Scientist: The target is a DUF493 domain-containing protein from Spirochaetota: MASDKPFGDAAIEFPVAFELRIIYTLASGATLEEDAMRILLASHAQPSRPMALPAPGVKYGRLSIPVTFNDSESMHAAYAALGALPCVKAVM

The starting design is a 94-residue minibinder: QELKEFYESKSENALKSFEEYIKIIGEIFELEDLYKKFIKEIKKIKKNEKLFLEYFEKVILFNKKIDFEDSSEDEEKRYLEILLELAEEIKKLQ

A model of the two together, with the target as the first chain:
């Protein structure tokens, strides 16, 4: 039955809140925080203030955005839009 | 057919982003062995769009539990190990 799984058997219940993580190239990322906030708000998510995460080296930045998504479709659309930003290498 | 194409498109975008995240984290924290294991395991899941969408949703559920306060190398290693465990677990559902 229920779970031997490390993650349990619960499905995502919306609204869901977590820290969204973005890896981006520092050289082209000057407006990333503003652009990411605009995308999340346009997706009707409820983001909070972004926080920079440590990243060794000088090539990449890492950003954490606490966010609440209201439904699966808008969450997936937000991931796609964030990933389409030129400076963004990954959204997780 | 159209529904299948929709799921394949969403799965491909999410998979590419997960792979790139793990590649870069592996590069900057010197965890490339875990990246190689992840890529091997995720190949089987990506062949089935339903399994990959389920995998994506469970990663989000796990992200809900994570506190990345210091986001250290040890925390990223633990996160990658958990993502690998999830991939192994999801494949048991086939």
């Amino acid at each position: 039955m229920a779970s031997d799984k490390p993650f349990g058997d619960a499905a995502i219940e919306f609204p869901v809140a977590f820290e969204l993580r973005i890896i981006y190239t520092l050289a082209s990322g000057a407006t990333l925080e503003e652009d990411a906030m605009r995308i999340l708000l346009a997706s009707h998510a409820q983001p909070s203030r972004p926080m920079a995460l440590p990243a060794p080296g000088v090539k990449y930045g890492r950003l954490s955005i606490p966010v609440t998504f209201n439904d699966s479709e808008s969450m997936h659309a937000a991931y796609a839009a964030l990933g389409a930003l030129p400076c963004v290498k990954a959204v997780m | 057919q159209e529904l299948k194409e929709f799921y394949e498109s969403k799965s491909e975008n999410a998979l590419k982003s997960f792979e790139e995240y793990i590649k870069i984290i592996g590069e900057i924290f010197e965890l490339e062995d875990l990246y190689k294991k992840f890529i091997k395991e995720i190949k089987k899941i990506k062949k089935n769009e339903k399994l990959f969408l389920e995998y994506f949703e469970k990663v989000i559920l796990f992200n809900k539990k994570i506190d990345f306060e210091d986001s250290s190398e040890d925390e990223e290693k633990r996160y990658l190990e958990i993502l690998l465990e999830l991939a192994e677990e999801i494949k048991k559902l086939q």

How does it sit?

Colleague: Every structure and binding effect here comes from computation, not experiment. Binder helix 1 lies against the target's strands at I23, Y60 and M92. Helix 3 covers target I12, F18 and the helical residues M75, H76 and Y79. The following loop and helix 4 meet target R21 and R62.

Scientist: What do the substitutions I24W and F29V do in helix 1?

Colleague: Predicted affinity falls. Binder I24 rests against target I23, Y60 and K89, and binder F29 against target P56 and R62. Tryptophan may crowd the first site, or valine underfill the second, but the variant cannot be placed reliably.

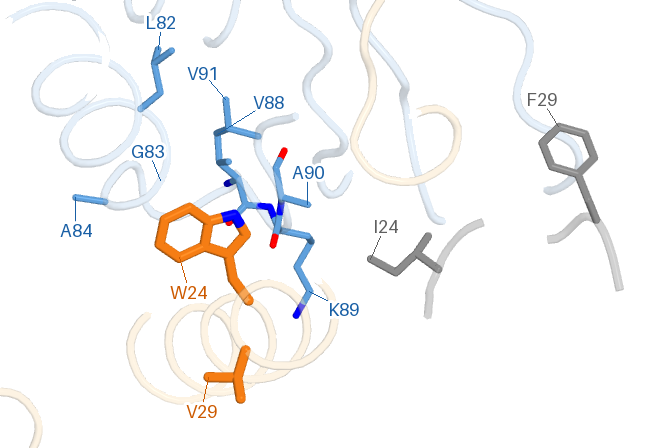
I24W and F29V are overlaid on the earlier pose near target K89, A90 and V91, with old side chains gray, new ones orange and target residues blue. These views use one predicted model apiece and draw its polar contacts as dashes; a bond that most other predictions lack is treated as absent in the text.

Scientist: And I24F with E89Q?

Colleague: Predicted affinity falls sharply, with no dependable binding pose. Binder E89, in helix 4, originally touches target K5. Both aromatic replacements for I24 suggest limited room there, though neither comes alone.

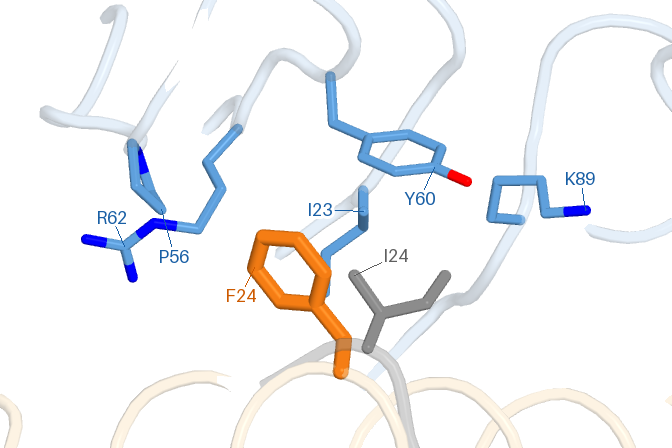
I24F is shown among target I23, Y60 and K89.

Scientist: What about F18Y, K64F and E89N?

Colleague: There is a large decrease in predicted affinity. Binder F18 sits against target M92, where an added hydroxyl might lack a partner. Binder K64, in helix 3, only grazes target V16, A17 and F18, and phenylalanine adds rigid bulk. The new arrangement is uncertain, so E89N could also matter.

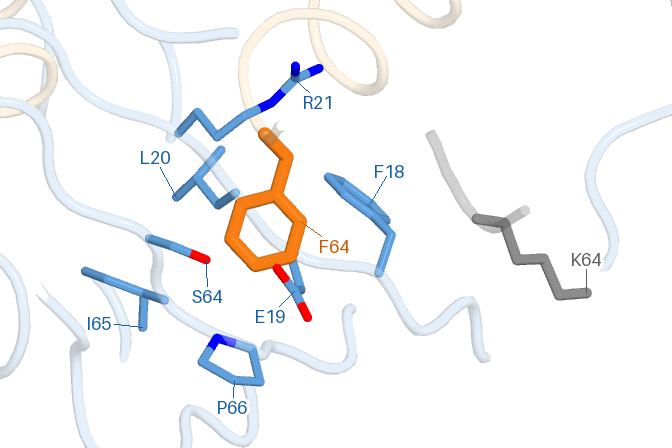
K64F is overlaid on the earlier pose beside target F18, E19 and R21.

Scientist: How do I28Y, E76W and L86N fare?

Colleague: Predicted affinity decreases greatly. Binder I28 and L86 originally touch target Y60 and F7 respectively, while binder E76 forms a salt bridge with target R62. Tryptophan cannot supply that charge, and asparagine suits aromatic packing poorly, but there is no trustworthy pose to check either explanation.

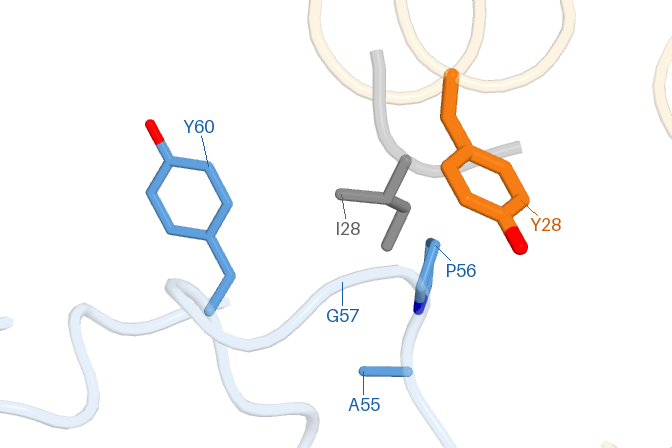
I28Y appears beside target P56 and Y60.

Scientist: What happens with Y21Q and F68Q?

Colleague: Predicted affinity falls steeply, and the placement is unclear. Binder Y21 hydrogen-bonds to target R21 while covering target I23, A90 and M92. Glutamine can hydrogen-bond too, but probably cannot replace the ring's broad surface. The binder's loop also loses F68, which leans on target R21.

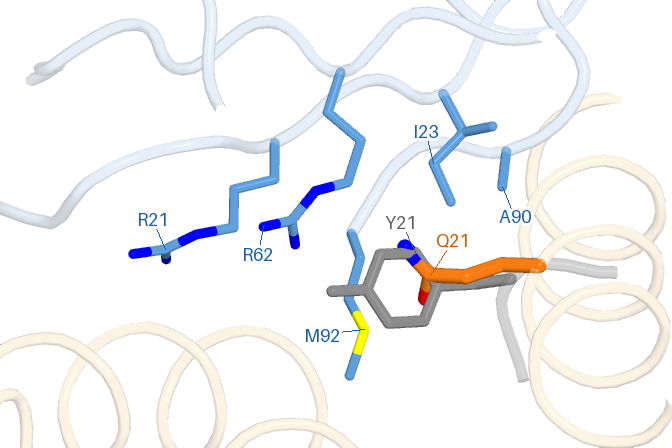
Y21Q is shown with target R21, I23, A90 and M92.

Scientist: And F6M with I66V?

Colleague: Predicted affinity rises, making this the best design so far. Binder F6, in helix 1, has no stable target contact, whereas the flexible methionine reaches target E73. Loop position 66 has none before or after. The added packing may help, but the substitutions cannot be separated, and both carry forward.

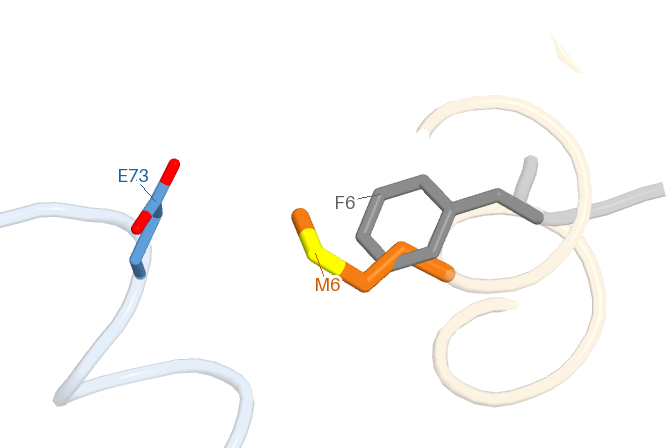
F6M appears beside target E73.

Scientist: What does adding F56H and E75A do?

Colleague: It decreases predicted affinity. Binder F56, in helix 3, spans target M75, H76 and Y79, while the smaller, more polar histidine keeps only Y79. Binder position 75 has no lasting contact either way. Some contacts with target R62 and M92 also vanish, suggesting effects beyond the immediate site.

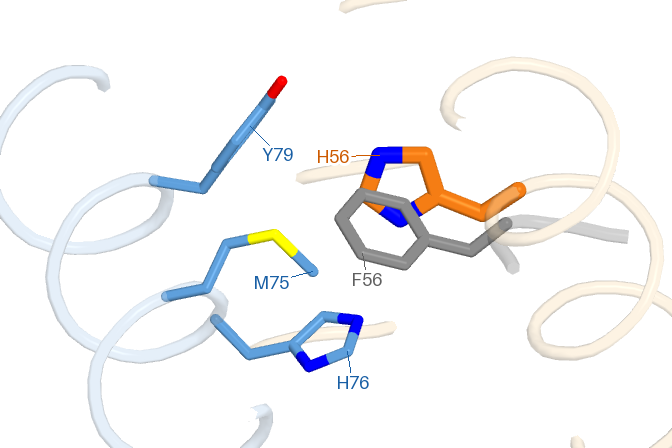
F56H is shown against target M75, H76 and Y79.

Scientist: How about F68A and S71T in the loop?

Colleague: Predicted affinity falls a long way. Binder S71 touches target L53 and hydrogen-bonds to target R62 through both backbone and side chain. Threonine's extra methyl might disturb that geometry, while F68A removes the ring beside target R21. Without a reliable pose, neither can be singled out.

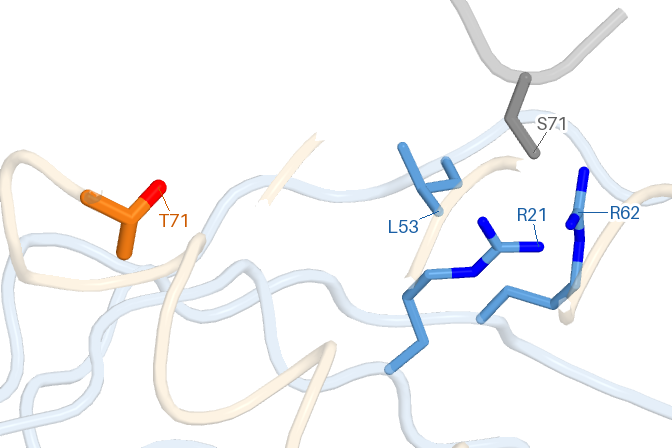
S71T is overlaid on the earlier pose near target R21, L53 and R62.

Scientist: What comes of F18I, F29Y and E76M?

Colleague: Predicted affinity decreases sharply, leaving the new contacts unresolved. In the best design so far, binder E76 pairs with both target R21 and R62, which neutral methionine cannot reproduce. The other substitutions may also upset packing against target M92 and P56.

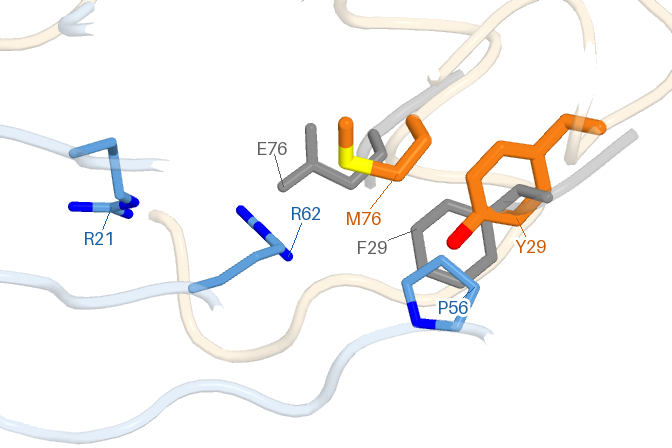
F29Y and E76M appear with target R21, P56 and R62.

Scientist: And E54K with F68A?

Colleague: The fall in predicted affinity is large, and no convincing pose emerges. E54K reverses a charge in helix 3 at a position without steady target contact, and F68A trims the side chain touching target R21. These contacts do not settle the cause.

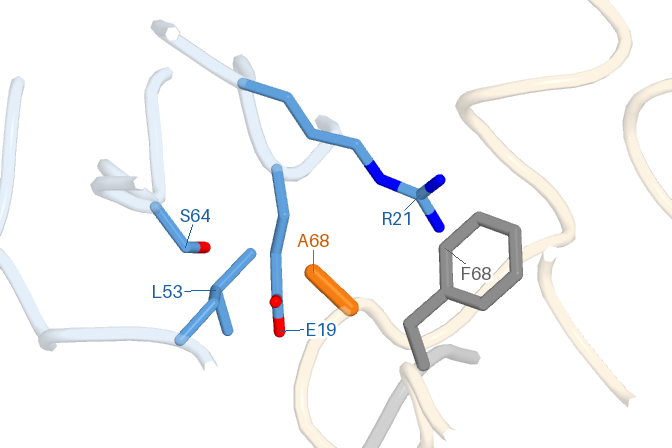
F68A is shown near target E19, R21 and L53.

Scientist: What about K64Q with F68A?

Colleague: Predicted affinity increases, and both substitutions are kept. Binder Q64 touches target V16, as the lysine does. Binder A68 still meets target R21, and adds packing and a backbone hydrogen bond with target E19. Elsewhere, binder E20 gains a salt bridge to target K89 and binder E69 reaches target M51, although binder S71 loses its side-chain hydrogen bond to target R62. Alanine may let the loop settle differently, but the earlier F68A variants show that the outcome depends on accompanying changes.

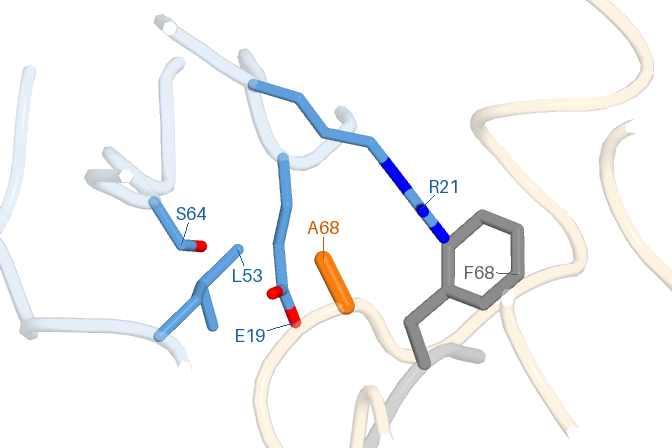
F68A is shown near target E19, R21 and L53.

Scientist: From there, what do I28L and A68E do?

Colleague: Predicted affinity falls heavily. Binder I28 touches target A55 and Y60, where leucine's different branching may fit less well. A68E would put a negative charge near target E19. Repulsion is plausible, though the variant's position is uncertain.

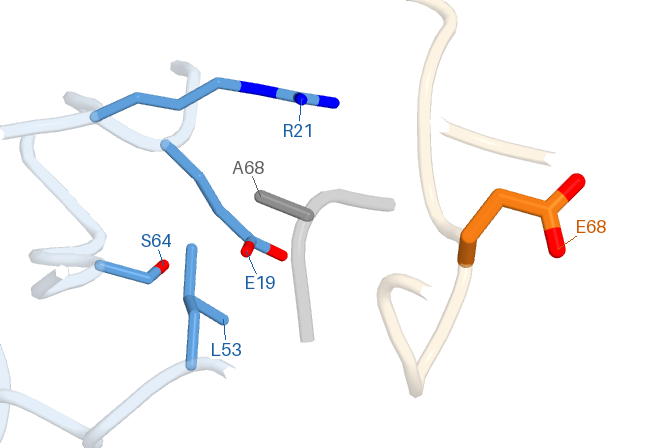
A68E is overlaid on the earlier pose beside target E19 and R21.

Scientist: And K50R, Q64L and A68Y?

Colleague: Predicted affinity decreases greatly, with no clear placement. Binder K50 lacks a stable contact, and Q64L removes a polar group beside target V16. Tyrosine might disrupt the loop's backbone bond to target E19, although the starting design accommodates a ring at binder position 68.

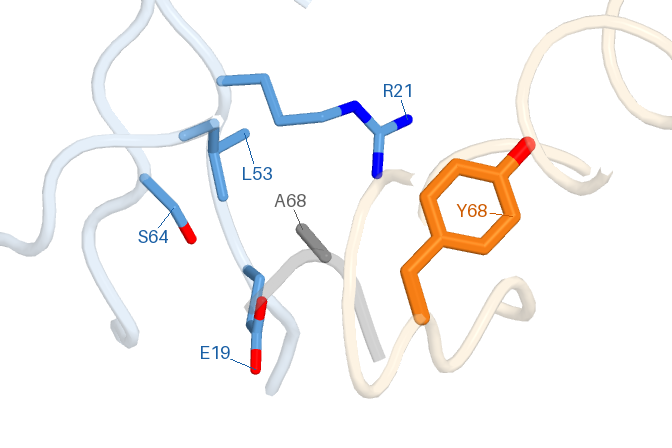
A68Y appears with target E19, R21 and L53.

Scientist: What about V59Q and I60V in helix 3?

Colleague: They bring a steep fall in predicted affinity. Binder I60 nestles among target I12, F18, M75 and Y79, while binder V59 just brushes target M92. Shortening I60 could leave a hydrophobic gap, and glutamine could unsettle nearby packing, but the new contacts cannot be assigned.

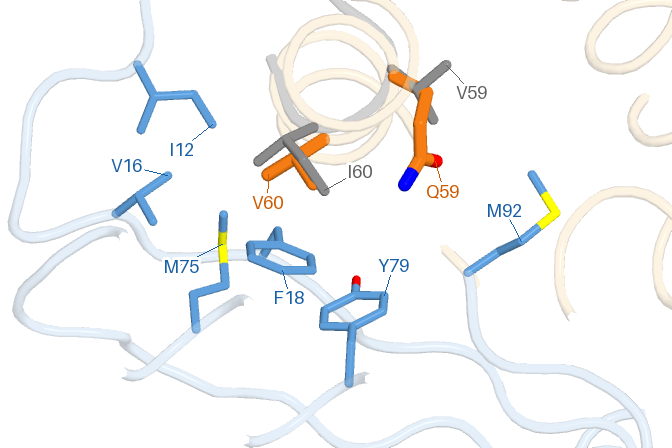
I60V and V59Q are shown with target I12, F18, M75, Y79 and M92.

Scientist: How do F29Y, L53R and D67Q turn out?

Colleague: Predicted affinity decreases sharply. Binder Y29 keeps target P56 but loses target R62, as does the backbone hydrogen bond from binder S71. Binder R53 only skims target H76. D67Q removes a like charge near target E19, and binder K10 gains target A77 and A80, yet the losses around R62 may outweigh those changes.

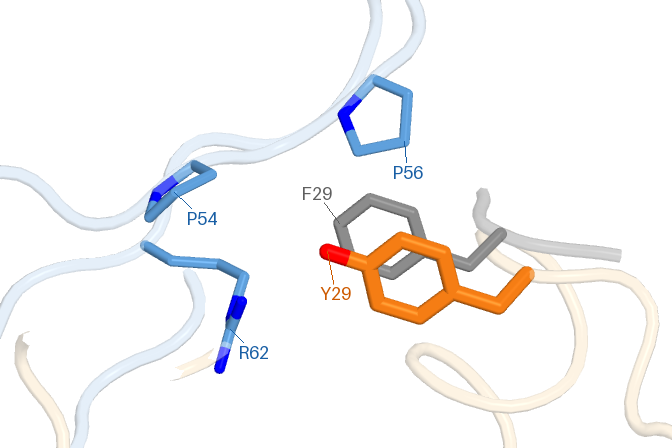
F29Y appears beside target P54, P56 and R62.

Scientist: And K10M with D67P?

Colleague: Predicted affinity falls. Binder position 10, in helix 1, touches target H76 either way. Proline removes the like charge near target E19 but makes only glancing contact, and may constrain the loop. Binder E20, F56 and E69 lose, respectively, the salt bridge to target K89 and packing with target M75 and M51. A new hydrogen bond from binder K58 to target A10's backbone apparently does not compensate.

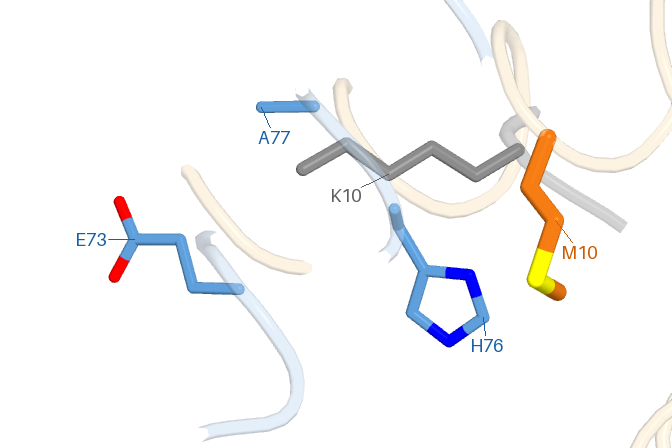
K10M is shown with target E73, H76 and A77.

Scientist: What happens with E20A, F29L and Y79R?

Colleague: Predicted affinity falls greatly, and the pose is unresolved. E20A removes the charge paired with target K89, and F29L the ring against target P56. Binder Y79, in helix 4, lies on target R21 and M92, so arginine there might be repelled by R21.

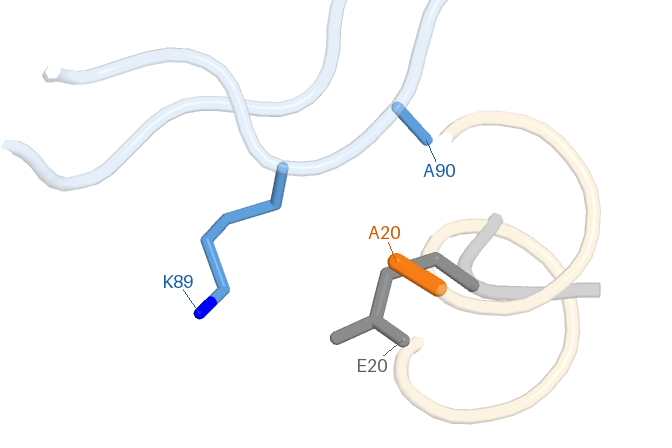
E20A appears beside target K89 and A90.

Scientist: What about I42A, E54K and E69R?

Colleague: Predicted affinity rises, and all three are kept. Binder positions 42, in helix 2, and 54 have no steady target contacts before or after. In the loop, binder R69 retains target M51 and adds a backbone hydrogen bond to target E19, while binder E57 gains a hydrogen bond to target I12's backbone. A less negative loop may suit E19, but no substitution is isolated.

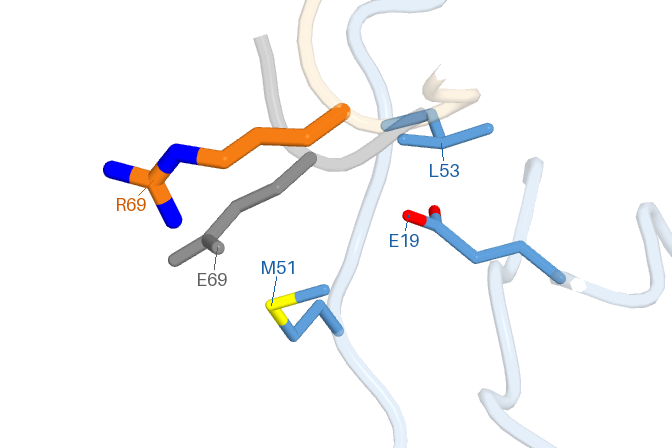
E69R is shown with target E19, M51 and L53.

Scientist: Which design is best overall?

Colleague: That one, with predicted affinity far above the start and a confidently modelled interface. It carries F6M, I42A, E54K, K64Q, I66V, F68A and E69R: QELKEMYESKSENALKSFEEYIKIIGEIFELEDLYKKFIKEAKKIKKNEKLFLKYFEKVILFNQKVDARDSSEDEEKRYLEILLELAEEIKKLQ

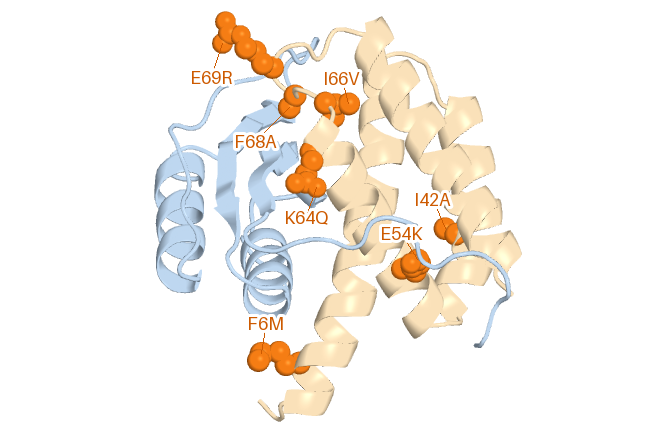
The whole complex shows the target in pale blue and the binder in pale orange, with side chains that differ from the start as orange spheres.

Scientist: So what does this target want from a binder?

Colleague: The predictions favor closely fitted hydrophobic side chains: binder F18, Y21, I24, I25, I28 and F29 along the target's strands and adjoining loop, aromatic F56 against its helix, and I60 in the hydrophobic patch beside it. Binder Y79 offers a ring to target R21 and M92. They also favor acids at binder positions 20 and 76, facing target K89 and the R21–R62 pair, and a loop whose backbone reaches target E19, here with A68 and R69 alongside Q64.

They disfavor variants with aromatics at binder position 24, smaller side chains at 21, 56 or 60, replacements for F29, or loss of those acids. Because every variant combines substitutions, these are preferences in context, and F68A shows how much that context can matter.